# Mutating a helical minibinder against a krill RGS domain

A single phenylalanine is the only aromatic side chain at this binding site, where it lies among small hydrophobic residues, charged side chains and an acidic loop. It belongs to an RGS domain-containing protein from the krill Meganyctiphanes norvegica, which was the target for a 67-residue minibinder. All structures here were modeled, and every verdict on binding is a prediction from the modeled interface, not a measurement.

Target sequence: MVSKEQRQKWKSSVSSLLNDPFGLQTFREFLEKRKDEAKVQVVLNCIDFYEECEHHKKLKTVEELSNSGKSIYSTYLEELADKEIPAIGESRNESRKVGEKLENQDLPKKDLETLFNGAQENVCQFISDGGTHQAFCRQLNVGNTSVCTLH

Starting binder: MLIEEAINLFKTLIWLEEIKEKLREQVEKSDDEYAKELRKRIKYLDEFIYREKRKFIKVLEKIEKEQ

The binder initially presented two helices. The first laid W15, L16 and I19 against the target's surface around F126 and G130. The second ran from the target's Q125 and D129 along the loop spanning E79 to E90. Each mutant was made from the best design so far and compared with it, and all mutated positions are the binder's.

## K to D at position 40, K to R at position 55

This mutant was more likely to bind, by the model, and both mutations were carried forward. D40 gave up the lysine's contact with the target's E90. R55 kept the packing on target L80 and the salt bridge to E84, and added hydrogen bonds to the backbone of L80 and A81. Arginine's multiple donors suit exposed loop carbonyls, although neither mutation was tested alone.

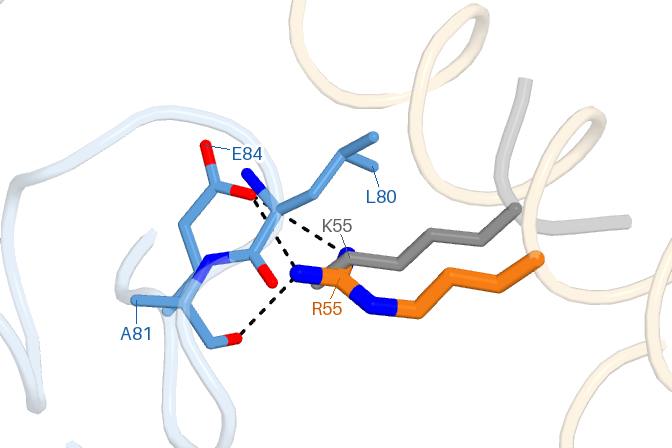
K to R at position 55 beside target L80, A81 and E84, with the old side chain gray, the new one orange and target residues blue. These views use one predicted model apiece and draw its polar contacts as dashes; the text goes by what most predictions agree on, which may be fewer bonds.

## L to F at position 16, R to L at position 41

The model rated this pair far less likely to bind, and it was dropped. No reliable pose emerged. L16 had rested on the target's F126, while R41 had touched target I88, hydrogen-bonded to Q125 and formed a salt bridge with D129. Leucine can make neither polar interaction, but the bulkier F16 may also have contributed.

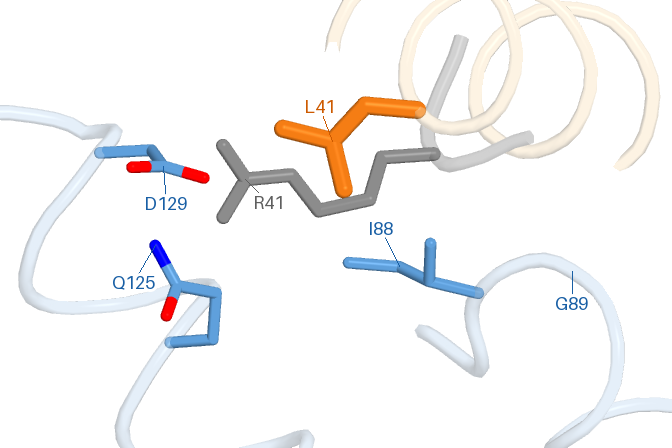
R to L at position 41, with target I88, G89, Q125 and D129.

## R to K at position 41, F to Y at position 48

Predicted binding became far less likely, and the mutant, which could not be placed with confidence, was discarded. Lysine keeps the charge but has less reach than arginine. Tyrosine adds a hydroxyl to a ring that had packed against the target's E84, I85 and P86. Either could have upset the fit.

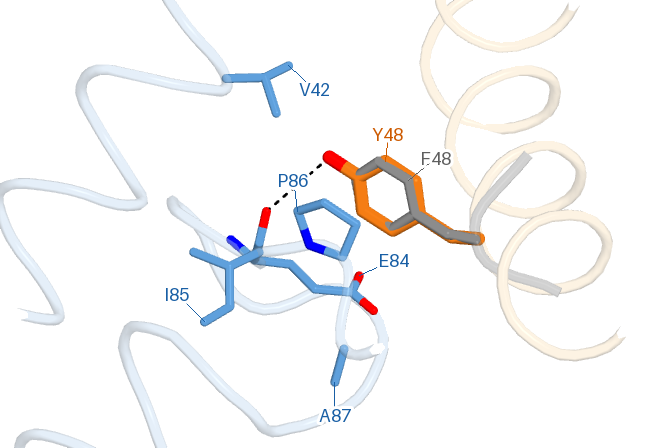
F to Y at position 48, with target V42 and E84 through A87.

## K to E at position 43

Reversing this charge left the modeled likelihood of binding about the same, so K43 stayed. Neither side chain made steady contact with the target, which probably explains the tolerance. Elsewhere, the binder's R41 lost its hydrogen bond to target Q125 without evident cost.

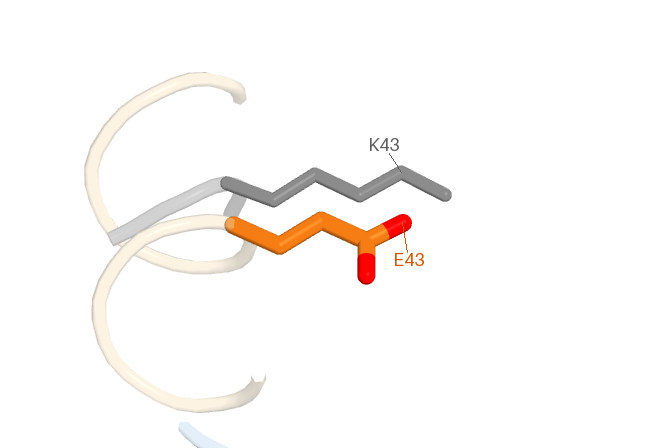
K to E at position 43, with no target residue near enough to draw.

## Y to H at position 44, R to V at position 54

By the model, this mutant was about as likely to bind, and it was not adopted. Y44 had lain across the target's I88, G89 and E90; histidine gave up E90 but hydrogen-bonded to the G89 backbone. V54 packed against target L80, which arginine had only grazed. The binder's R55 lost its bond to that leucine's backbone, so gains and losses may have balanced.

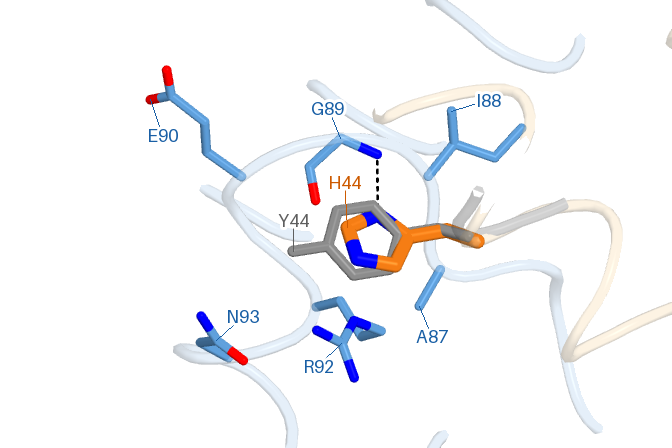
Y to H at position 44, with target A87 through E90, R92 and N93.

## L to V at position 16, R to F at position 41

Binding was judged far less likely by the model, which found no dependable pose, and the pair was rejected. Valine shortens the side chain that met the target's F126 and is less comfortable in a helix. Phenylalanine offers no charge to target D129. The two effects could not be separated.

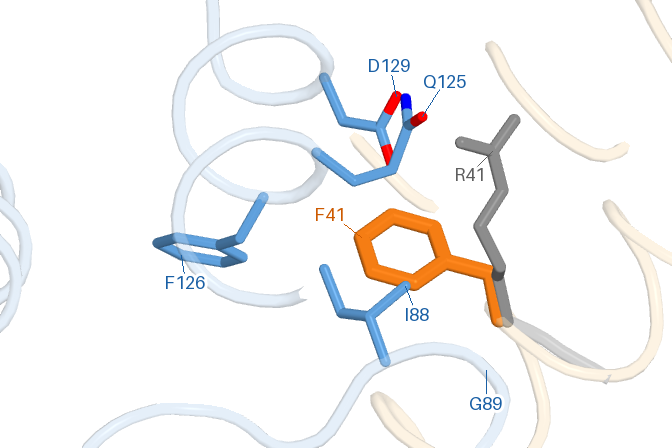
R to F at position 41, laid onto the earlier design's pose, with target I88, G89, Q125, F126 and D129.

## R to K at position 41, E to N at position 47

This combination came out far less likely to bind in the model and was set aside, its pose uncertain. E47 had only brushed the target's R92, so suspicion fell mainly on the loss of arginine. Positive charge alone may not be enough to engage target Q125 and D129 together.

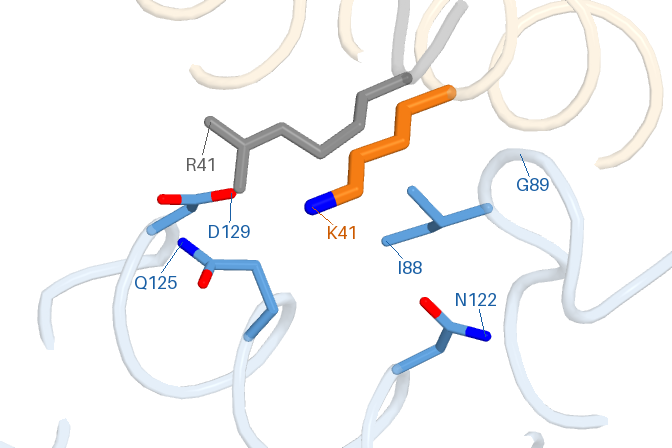
R to K at position 41, with target I88, G89, N122, Q125 and D129.

## W to Q at position 15, R to Y at position 41

The predicted chance of binding fell sharply, and neither mutation was kept. The model settled on no trustworthy pose. W15 had covered the target's K39, V42, V43, F126 and G130, a broad patch that the smaller, polar glutamine would struggle to fill. Tyrosine also removed the charge facing target D129.

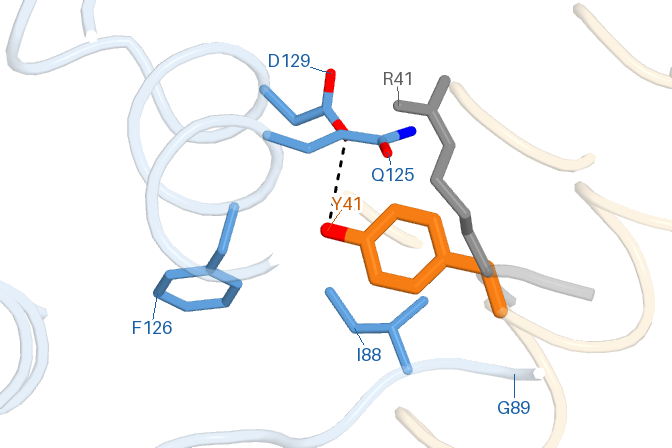
R to Y at position 41, with target I88, G89, Q125, F126 and D129.

## F to L at position 48

This mutation alone made the design far less likely to bind, by the model, so F48 stayed. The ring had packed on the target's E84, I85 and P86, and with leucine no convincing pose remained. Hydrophobicity was apparently insufficient; a flat aromatic face probably fits the proline and neighboring loop better.

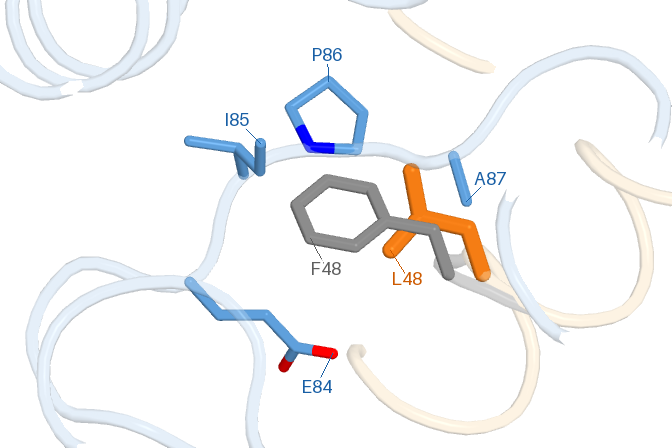
F to L at position 48, with target E84, I85, P86 and A87.

## E to K at position 4, R to K at position 51

The model saw binding as neither more nor less likely, and the pair was not retained. Position 4 had no steady target contact either way. R51 had touched the target's E79 and L80 and formed a salt bridge with E84, whereas lysine only packed against E84. That salt bridge therefore seemed dispensable here.

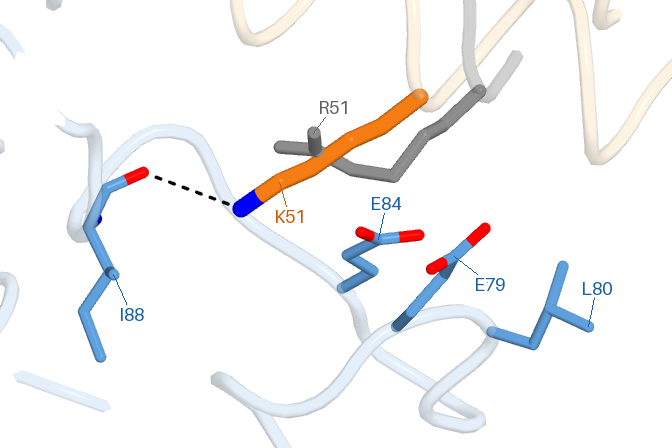
R to K at position 51, with target E79, L80, E84 and I88.

## L to M at position 45

Methionine left the design less likely to bind, by the model, and was rejected. It packed against the target's F126, which leucine had scarcely reached. The contacts did not explain the decline.

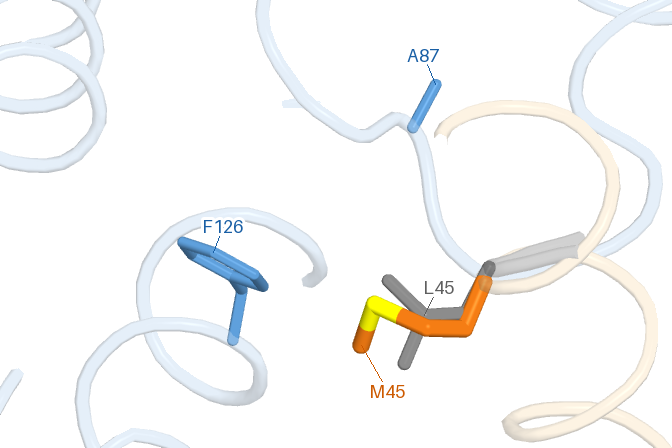
L to M at position 45, with target A87 and F126.

## I to V at position 19, R to K at position 55

The modeled prospect of binding held steady, and the best design so far stood. V19 lost the target's F126 but still touched D129 and G130. K55 kept the salt bridge to target E84 and the bond to the A81 backbone, losing the bond to L80. Both positions appeared to tolerate a slightly smaller relative.

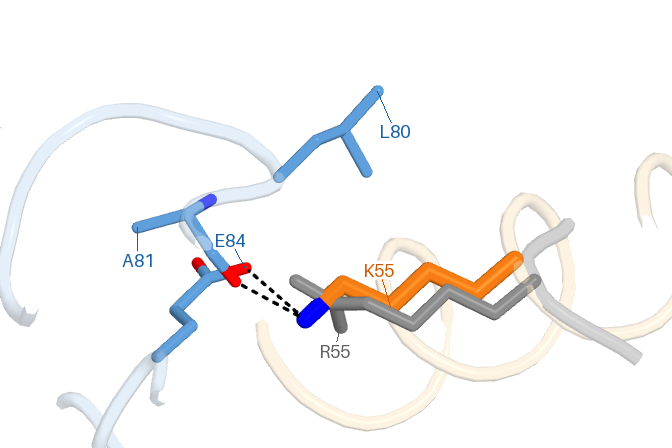
R to K at position 55, with target L80, A81 and E84.

## L to W at position 45

According to the model, this mutant was less likely to bind, so leucine remained. Tryptophan reached the target's F126 and D129, but the binder's I19 came away from F126 and its R41 from target I88. With methionine also unfavorable, this suggested limited room for a longer or larger side chain.

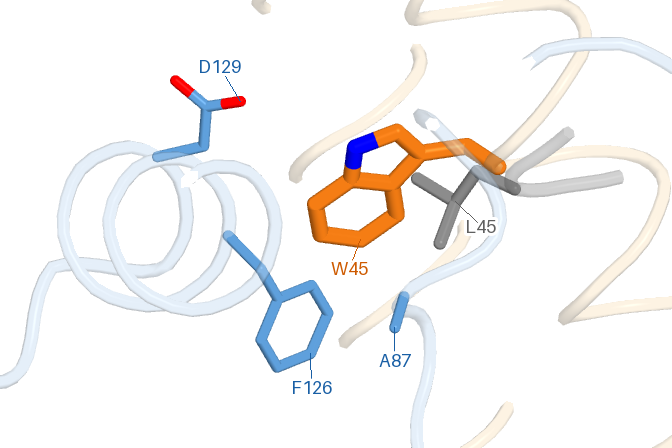
L to W at position 45, with target A87, F126 and D129.

## R to H at position 41

The model found this single mutant far less likely to bind, and it was discarded. Histidine packed on the target's I88 and G89 but lost both the hydrogen bond to Q125 and the salt bridge to D129. This isolated position 41, and suggested that losing arginine's reach and charged, forked tip could account for the earlier setbacks involving it.

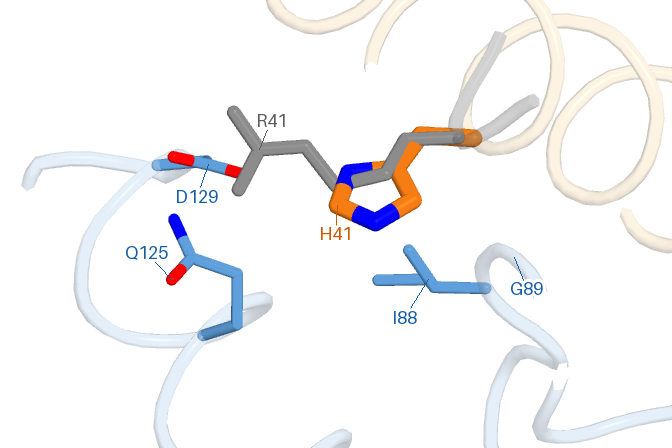
R to H at position 41, with target I88, G89, Q125 and D129.

## Y to G at position 44

With glycine the design was more likely to bind, by the model, and it became the best design so far. Tyrosine's packing on the target's I88, G89 and E90 gave way to faint contact with A87, I88 and R92. The binder's L45 now packed on target I88, and its K43 on target R92 despite their like charges. Glycine usually destabilizes helices, but removing a ring, which histidine had not done, may have let this helix settle closer to the loop.

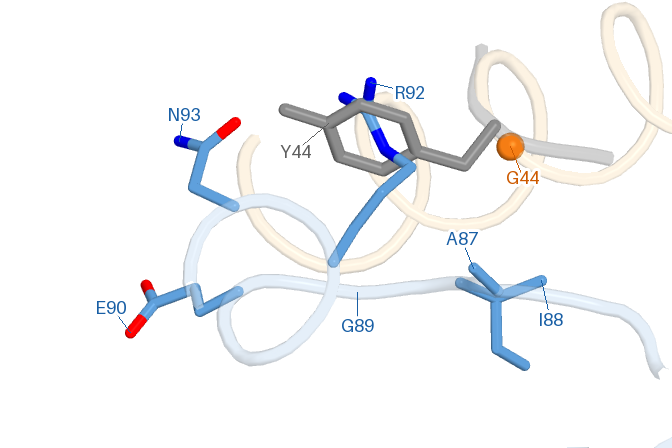
Y to G at position 44, with target A87 through E90, R92 and N93.

## T to I at position 12, R to K at position 55

The likelihood of binding was essentially unchanged in the model, and the pair was passed over. I12 traded threonine's hydrogen bond to the target's A38 backbone for packing on A38 and V42. K55 kept its salt bridge to target E84 but lost the backbone bond to A81, possibly offsetting a gain.

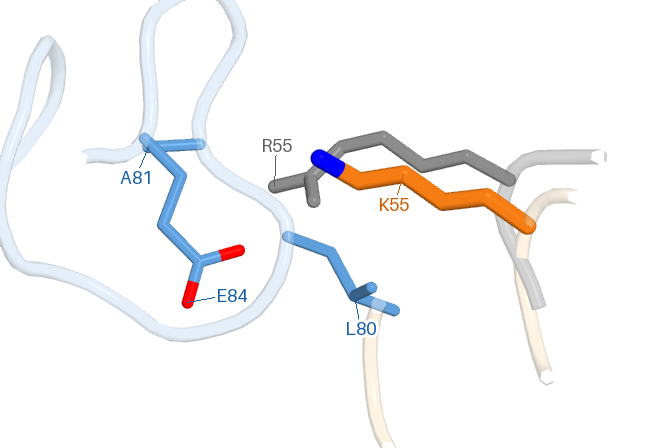
R to K at position 55, with target L80, A81 and E84.

## T to I at position 12, R to I at position 54

Together these made binding more likely, by the model, and both were carried forward. I12 again packed on the target's A38 and V42, and the binder's W15 regained contact with that valine. I54 packed on target L80, which arginine had hardly touched. Both put nonpolar side chains against nonpolar surfaces, but their individual contributions were not established.

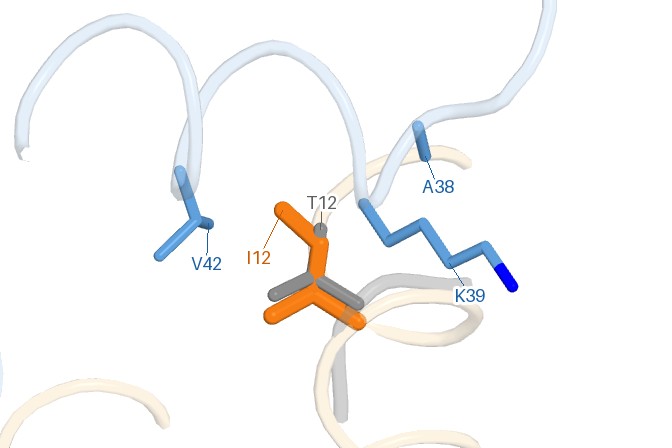
T to I at position 12, with target A38, K39 and V42.

## L to H at position 23, F to V at position 48

This mutant was predicted to be less likely to bind and was not kept. H23 gained a hydrogen bond to the target's D129, which leucine had only skimmed. V48 retained target P86 but lost V42, E84 and I85. As with leucine at position 48, the missing ring was the likelier cause.

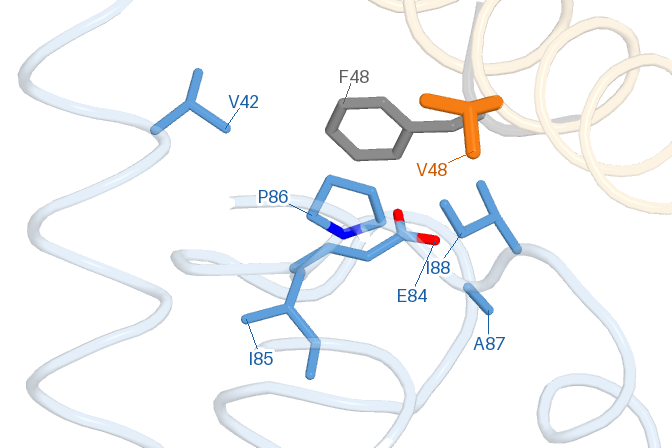
F to V at position 48, with target V42 and E84 through I88.

## R to N at position 51, R to N at position 55

The model put this pair down as far less likely to bind, and both arginines stayed. Each had formed a salt bridge with the target's E84. N51 made a hydrogen bond to it instead, while N55 merely grazed target L80. Lysine had been tolerated at each position separately, so the acidic loop probably needed long, positive side chains nearby.

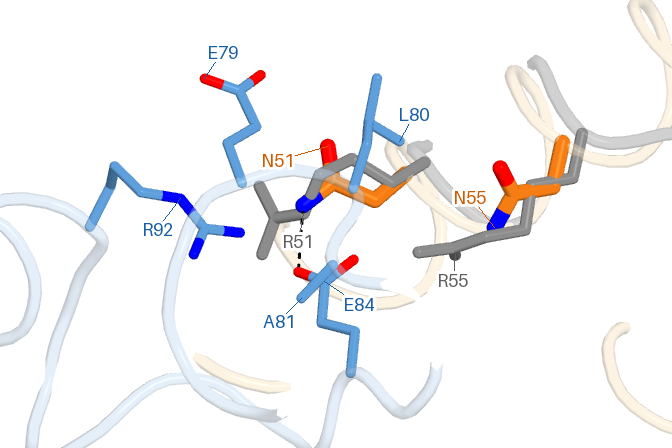
R to N at positions 51 and 55, with target E79, L80, A81, E84 and R92.

## The resulting design

The best design overall carried five mutations: T to I at position 12, K to D at position 40, Y to G at position 44, R to I at position 54 and K to R at position 55. By the model, it was far more likely to bind than the starting design, and its interface was predicted with confidence.

Final binder: MLIEEAINLFKILIWLEEIKEKLREQVEKSDDEYAKELRDRIKGLDEFIYREKIRFIKVLEKIEKEQ

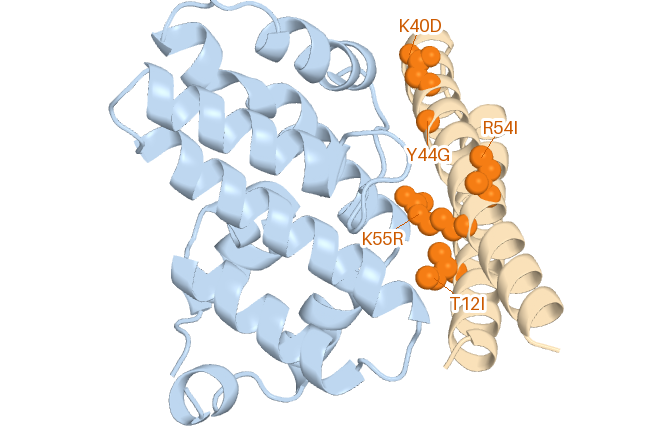
The whole final complex, with the target pale blue, the binder pale orange and side chains that differ from the start as orange spheres.

## What this target wants from a binder

The predictions favored two anchors above all: arginine at position 41, facing the target's Q125 and D129, and phenylalanine at position 48, against target V42 and E84 through P86. Every mutant that replaced either fared worse, even with similar side chains.

Around them, the predictions favored long, positive residues at positions 51 and 55 for the acidic loop, glycine over a ring at position 44, and leucine over methionine or tryptophan at position 45. Isoleucines at positions 12 and 54 were favored as a pair, against the target's V42 and L80. The binder's W15 and L16 packed on target F126 and seem worth keeping, though they were only ever changed along with R41.

The modeled results argued against disturbing either anchor, removing both positive charges beside target E84, or enlarging position 45 simply to add contact.